# Reading a Nanobody Interface on an SprT-like Protein

Our target is the SprT-like domain-containing protein of Acholeplasma laidlawii, possibly just one domain of it.

Target sequence: MNNEKIIDIGTQIVSKILDFPIPELYIIEQSKLPNKEITGIYSFGENEIIFNEEWVNRSQWIEVIITVFHEMRHAYQGYCIRTKNRESAETIKAWESEINCYIMPSGKNNGIDDKSYLTQEIEIDAIAFAHWIVKKEFDLKTVIPDLIKKKVNEKIKTFEIIGITQINL

The site is mostly helical. It includes a stretch from Ile6 to Ile17, Trp61, and a stretch from Trp132 to Phe138, with Met1 and Asp139 in loops.

Our binder is a nanobody, numbered sequentially rather than by an antibody convention.

Starting sequence: QVQLVETGGGLVQPGGSLRLSCTASGFSVSIKAMTWYRQAPGKQRELVAVIFSLSGLKNYTDSVRGRFTISRDNTKNMVYLQMNSLKPEDTAVYYCNVFQGSSWGQGTQVTVSS

All structures here are computed, so every effect on binding is a prediction, not a measurement. Each round modifies the best design so far, and only improvements carry forward.

## Round 1: K32D and F99L

Problem: The binder's Lys32, in CDR1, forms a salt bridge with the target's Asp139. Its Phe99, in CDR3, rests against the target's Met1, Ile6, Trp61 and Phe138. Evaluate how K32D with F99L affects binding.

Solution: The pair probably underperforms the starting design by far, and no reliable pose emerges. Facing Asp139 with another acid could hurt, as could shrinking a hydrophobic contact, but we cannot separate the two here.

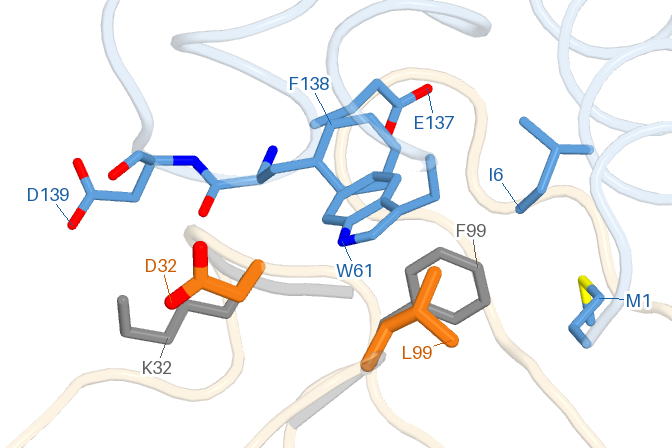
K32D and F99L laid onto the earlier pose near Asp139 and Trp61, with old side chains gray, new ones orange and target residues blue. Here and below, any dashes link polar atoms that lie close in one sampled model; the text goes by what most predictions agree on, which may be fewer bonds.

## Round 2: F99L

Problem: Now Lys32 stays, and only the ring touching the target's Met1, Ile6, Trp61 and Phe138 changes. Rate F99L as positive, negative or null for affinity.

Solution: Strongly negative, most likely. Again the binder cannot be placed with confidence. Leucine is hydrophobic too, but presumably lacks the breadth to span this patch.

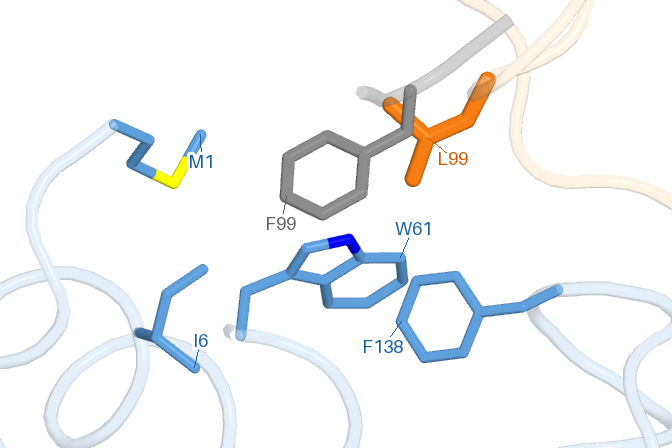
F99L beside the target's Met1, Ile6, Trp61 and Phe138.

## Round 3: L54N

Problem: The binder's Leu54, in CDR2, lies against the target's Ile17, Trp132, Lys136 and Glu137, and its backbone hydrogen-bonds to Glu137. Suppose L54N were present. Would this be a poorer binder?

Solution: Yes, a far poorer one is predicted, with no dependable pose. Asparagine is similar in size, so the likely trouble is a polar amide in greasy surroundings.

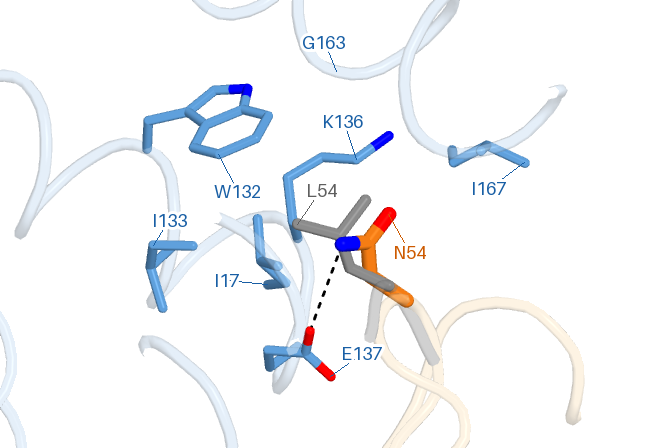
L54N among the target's Ile17, Trp132, Lys136 and Glu137.

## Round 4: S53A

Problem: The binder's Ser53, in CDR2, hydrogen-bonds to the backbone of the target's Lys136 and Glu137, while its own backbone bonds to Glu137. Is S53A bad news for binding?

Solution: No, it is predicted to be good news, and we keep it. Ala53 retains the backbone bond and nestles against Glu137. Perhaps the hydroxyl's bonds never repaid the cost of stripping away its water.

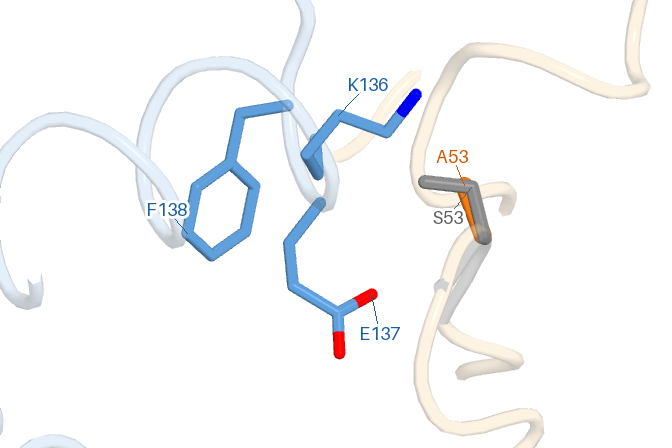
S53A next to the target's Lys136, Glu137 and Phe138.

## Round 5: A53K

Problem: The binder's Ala53 now touches the target's Glu137 and bonds to it through the backbone. Does A53K compromise recognition?

Solution: Yes, predicted recognition suffers badly. Lys53 keeps that bond and adds one to the backbone of the target's Lys136, but the binder's Ile31 and Ala33 lose their hold on Asp139, Glu137 and Phe138. The long side chain seems to pry CDR1 away.

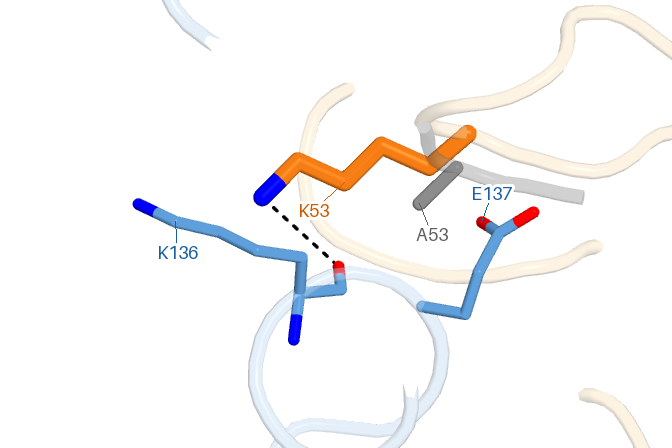
A53K by the target's Lys136 and Glu137.

## Round 6: I31T

Problem: The binder's Ile31, in CDR1, leans on the target's Asp139. Evaluate I31T against the best design so far.

Solution: It probably outperforms that design, and it carries forward. Thr31 only grazes the target from Lys136 to Asp139, so contacts do not explain the gain. A smaller, polar residue may simply suit this charged edge.

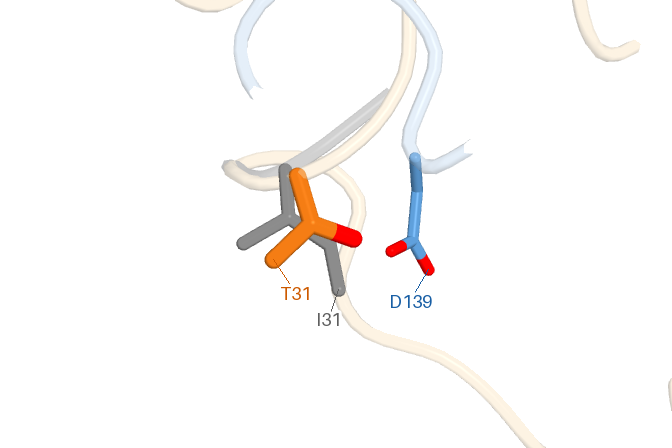
I31T beside the target's Asp139.

## Round 7: A53R

Problem: We return to the binder's Ala53, tucked against the target's Glu137. Rate A53R as positive, negative or null for affinity.

Solution: Very negative, most likely. Arg53 keeps the backbone bond but brings positive charge close to the target's Lys136, and the binder's Ser55 loses its backbone bond to Lys16. As with lysine, both bulk and charge are plausible causes.

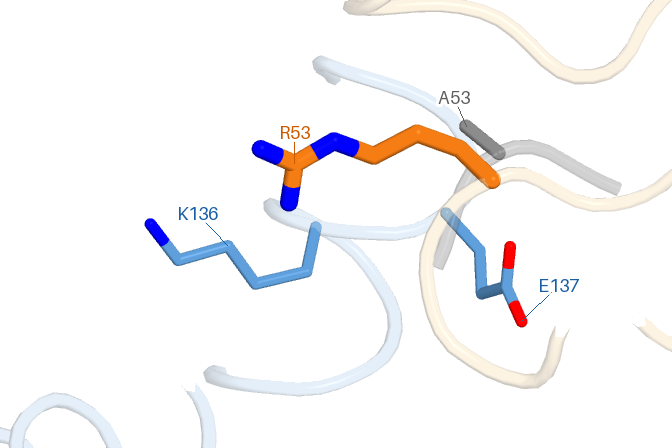
A53R near the target's Lys136 and Glu137.

## Round 8: K32N and L57N

Problem: The binder's Lys32 pairs with the target's Asp139, and its Leu57, in CDR2, covers the target's Gln12, Ile13 and Lys16. Suppose K32N and L57N were present. Would binding be poorer?

Solution: Yes, much poorer by prediction, and the pose becomes uncertain. One substitution removes a charge and the other a hydrophobic surface. Either could be responsible.

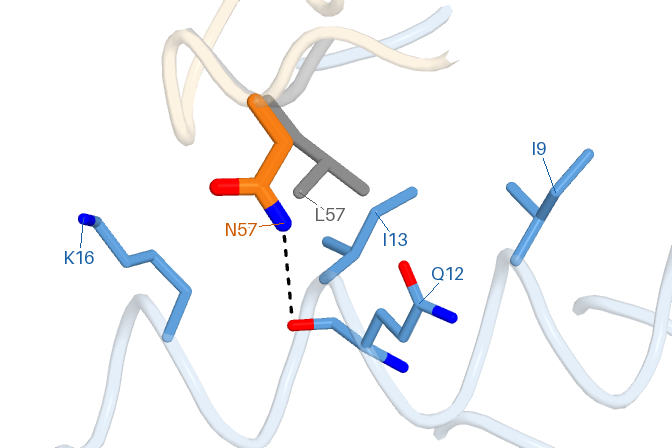
L57N against the target's Ile9, Gln12, Ile13 and Lys16.

## Round 9: S55A and L57A

Problem: The binder's Ser55, in CDR2, touches the target's Ile17, bonds through its backbone to Lys16 and Glu137, and offers Glu137 its hydroxyl. Leu57 covers Gln12, Ile13 and Lys16. May I ask whether S55A with L57A is bad news?

Solution: Yes, the prediction is very bad news. Ala55 keeps only the Ile17 contact, and Ala57 no longer reaches Gln12. The binder's Ala53 and Leu54 also lose contacts, and new ones elsewhere do not compensate. CDR2 appears to shift, though we cannot blame either substitution alone.

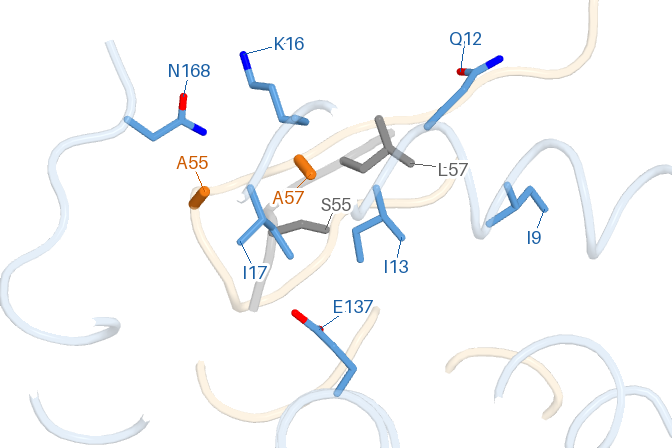
S55A and L57A near the target's Gln12, Ile13, Lys16, Ile17 and Glu137.

## Round 10: S55M

Problem: Consider the binder's Ser55 alone, touching the target's Ile17 and bonded to Lys16 and Glu137. Does S55M compromise recognition?

Solution: Yes, severely in the prediction, which yields no trustworthy pose. Methionine has no hydroxyl for Glu137 and may also crowd the turn.

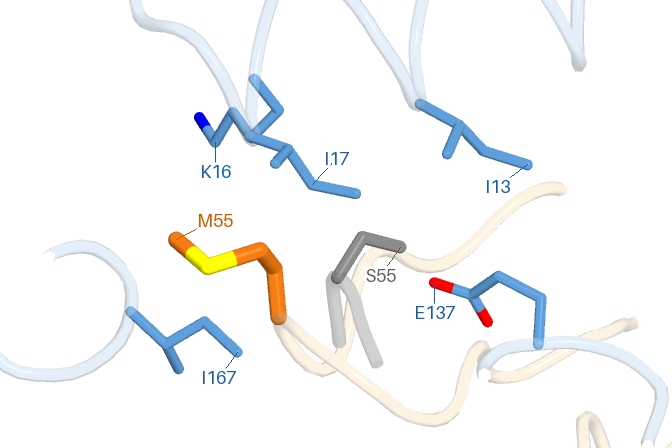
S55M near the target's Lys16, Ile17 and Glu137.

## Round 11: K32R and L54N

Problem: The binder's Lys32 bridges to the target's Asp139. Leu54 contacts Ile17, Trp132, Lys136, Glu137 and, by now, Ile167. Evaluate K32R with L54N.

Solution: The pair probably falls far short of the best design so far, and no convincing pose is found. L54N alone did as much in round 3, so we learn little about arginine.

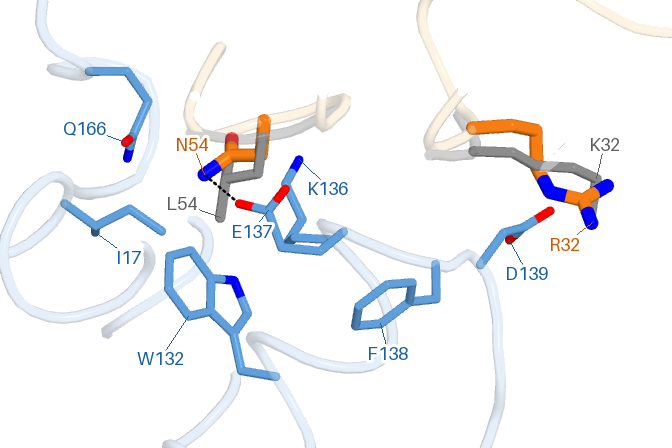
K32R and L54N with the target's Asp139, Ile17 and Trp132.

## Round 12: T31S and L54F

Problem: The binder's Thr31 brushes the target from Lys136 to Asp139, while Leu54 sits among Ile17, Trp132, Lys136, Glu137 and Ile167. Rate T31S with L54F for affinity.

Solution: Positive, most likely, and both carry forward. Ser31 makes the same faint contact. Phe54 keeps leucine's partners and backbone bond, and also reaches the target's Ile133. Fuller packing is a tempting explanation, but neither substitution is tested alone.

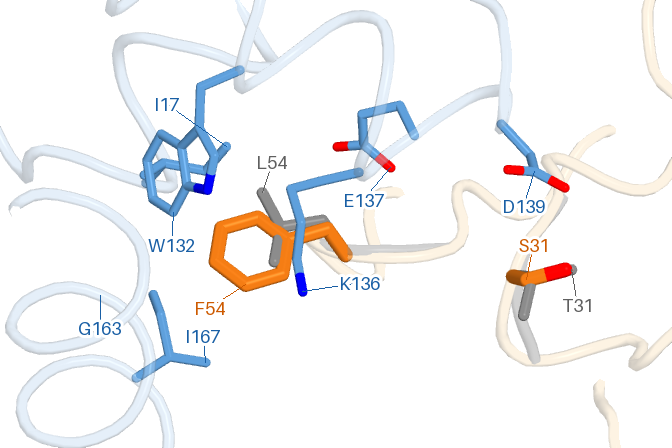
T31S and L54F with the target's Asp139, Ile17, Trp132 and Ile167.

## Round 13: S31W and K32I

Problem: The binder's Ser31 hardly meets the target, while Lys32 pairs with Asp139. Suppose S31W and K32I were present. Would this be a poorer binder?

Solution: Yes, we expect a much poorer one. Trp31 lies on the target's Asp139 and gains a backbone bond to it, and Ile32 touches Phe138, but the salt bridge is gone. That loss, the added bulk, or both may outweigh the new contacts.

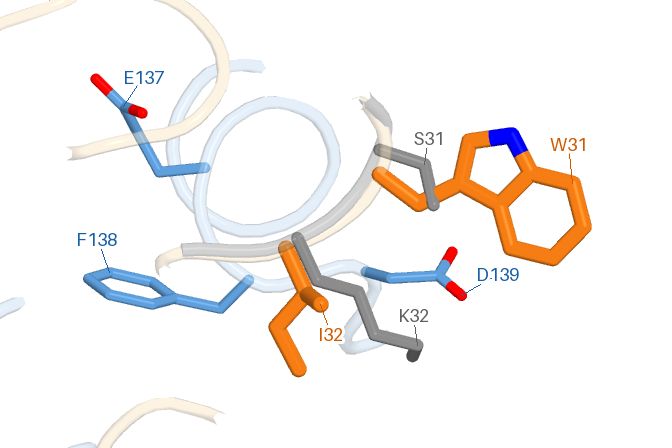
S31W and K32I by the target's Glu137, Phe138 and Asp139.

## Round 14: F99L

Problem: In the best design so far, Phe99 still spans the target's Met1, Ile6, Trp61 and Phe138. Is F99L bad news in this setting?

Solution: Yes, it is predicted to be very bad news. This time we have a pose, and Leu99 reaches only Phe138. The binder's Ala33 loses its contacts with Glu137 and Phe138, and its framework Leu47 leaves Met1. The ring apparently helps seat other residues too.

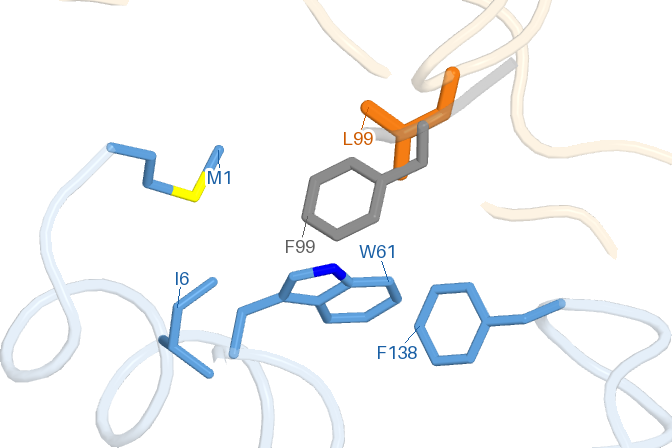
F99L with the target's Met1, Ile6, Trp61 and Phe138.

## Round 15: A33I

Problem: The binder's Ala33, in CDR1, touches the target's Phe138 and shares a backbone-to-backbone hydrogen bond with Glu137. Does A33I compromise recognition?

Solution: Yes, modelled recognition drops sharply. Ile33 still touches Phe138, but the backbone bond disappears, along with Lys32's salt bridge and the contacts of Leu47 and Phe99 with the target's Met1. The branched side chain probably acts as a wedge.

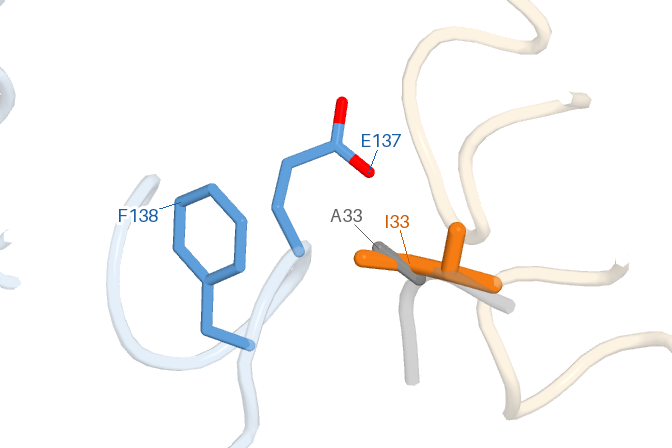
A33I beside the target's Glu137 and Phe138.

## Round 16: F52L

Problem: The binder's Phe52, in CDR2, presses on the target's Ile9, Ile13 and Phe138. Evaluate F52L against the best design so far.

Solution: It probably underperforms by a wide margin. Leu52 touches Ile13, Glu137 and Phe138 but misses Ile9, and the binder's Phe54 slips off Ile133. Leucine seems too small to bridge the two helices as fully.

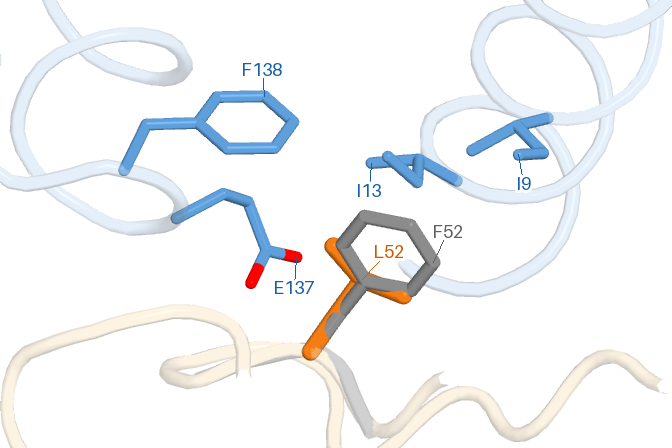
F52L among the target's Ile9, Ile13, Glu137 and Phe138.

## Round 17: F54Y

Problem: The binder's Phe54 contacts the target's Ile17, Trp132, Ile133, Lys136, Glu137 and Ile167. Rate F54Y as positive, negative or null for affinity.

Solution: Null, most likely, so Phe54 stays. Tyr54 keeps the backbone bond and every partner except Ile133. The ring appears to do the work, with the hydroxyl merely tolerated.

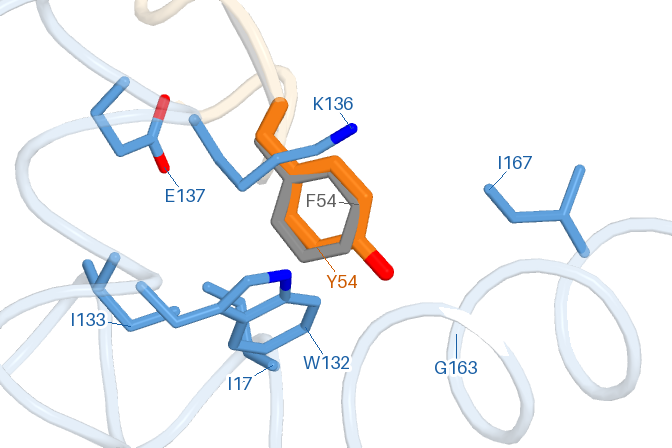
F54Y among the target's Ile17, Trp132, Ile133 and Ile167.

## What the target wants

The best design overall comes from round 12 and differs from the start by I31S, S53A and L54F. It is predicted to bind far better, with a confidently modelled interface.

Final sequence: QVQLVETGGGLVQPGGSLRLSCTASGFSVSSKAMTWYRQAPGKQRELVAVIFAFSGLKNYTDSVRGRFTISRDNTKNMVYLQMNSLKPEDTAVYYCNVFQGSSWGQGTQVTVSS

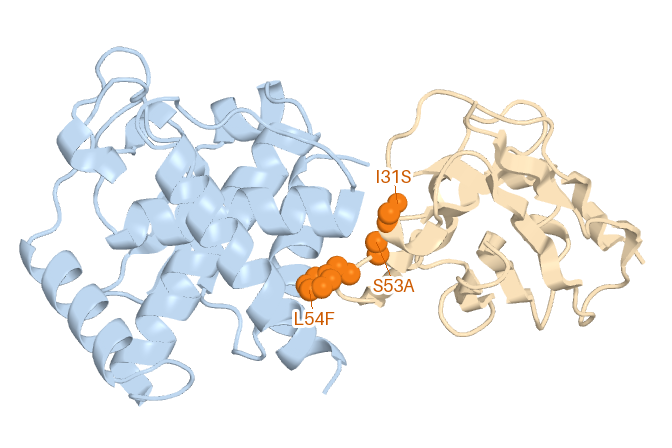
The final complex, with the target pale blue, the binder pale orange and side chains that differ from the start as orange spheres.

The predictions favor three aromatic anchors on the binder: Phe52 over the target's Ile9, Ile13 and Phe138; phenylalanine or tyrosine at 54, beside Ile17 and Trp132; and Phe99 across Met1, Ile6, Trp61 and Phe138.

Around the target's Glu137, they favor small binder residues that let the backbone approach and form hydrogen bonds: Ala33, Ala53 and Ser55, which also contributes its hydroxyl. Position 31 does well when small and polar. The binder's Lys32, facing Asp139, and Leu57, over Ile13, look worth keeping, although neither is changed alone.

The same predictions argue against leucine at 52 or 99, asparagine at 54, bulk at 33 or 55, and long, positively charged side chains at 53.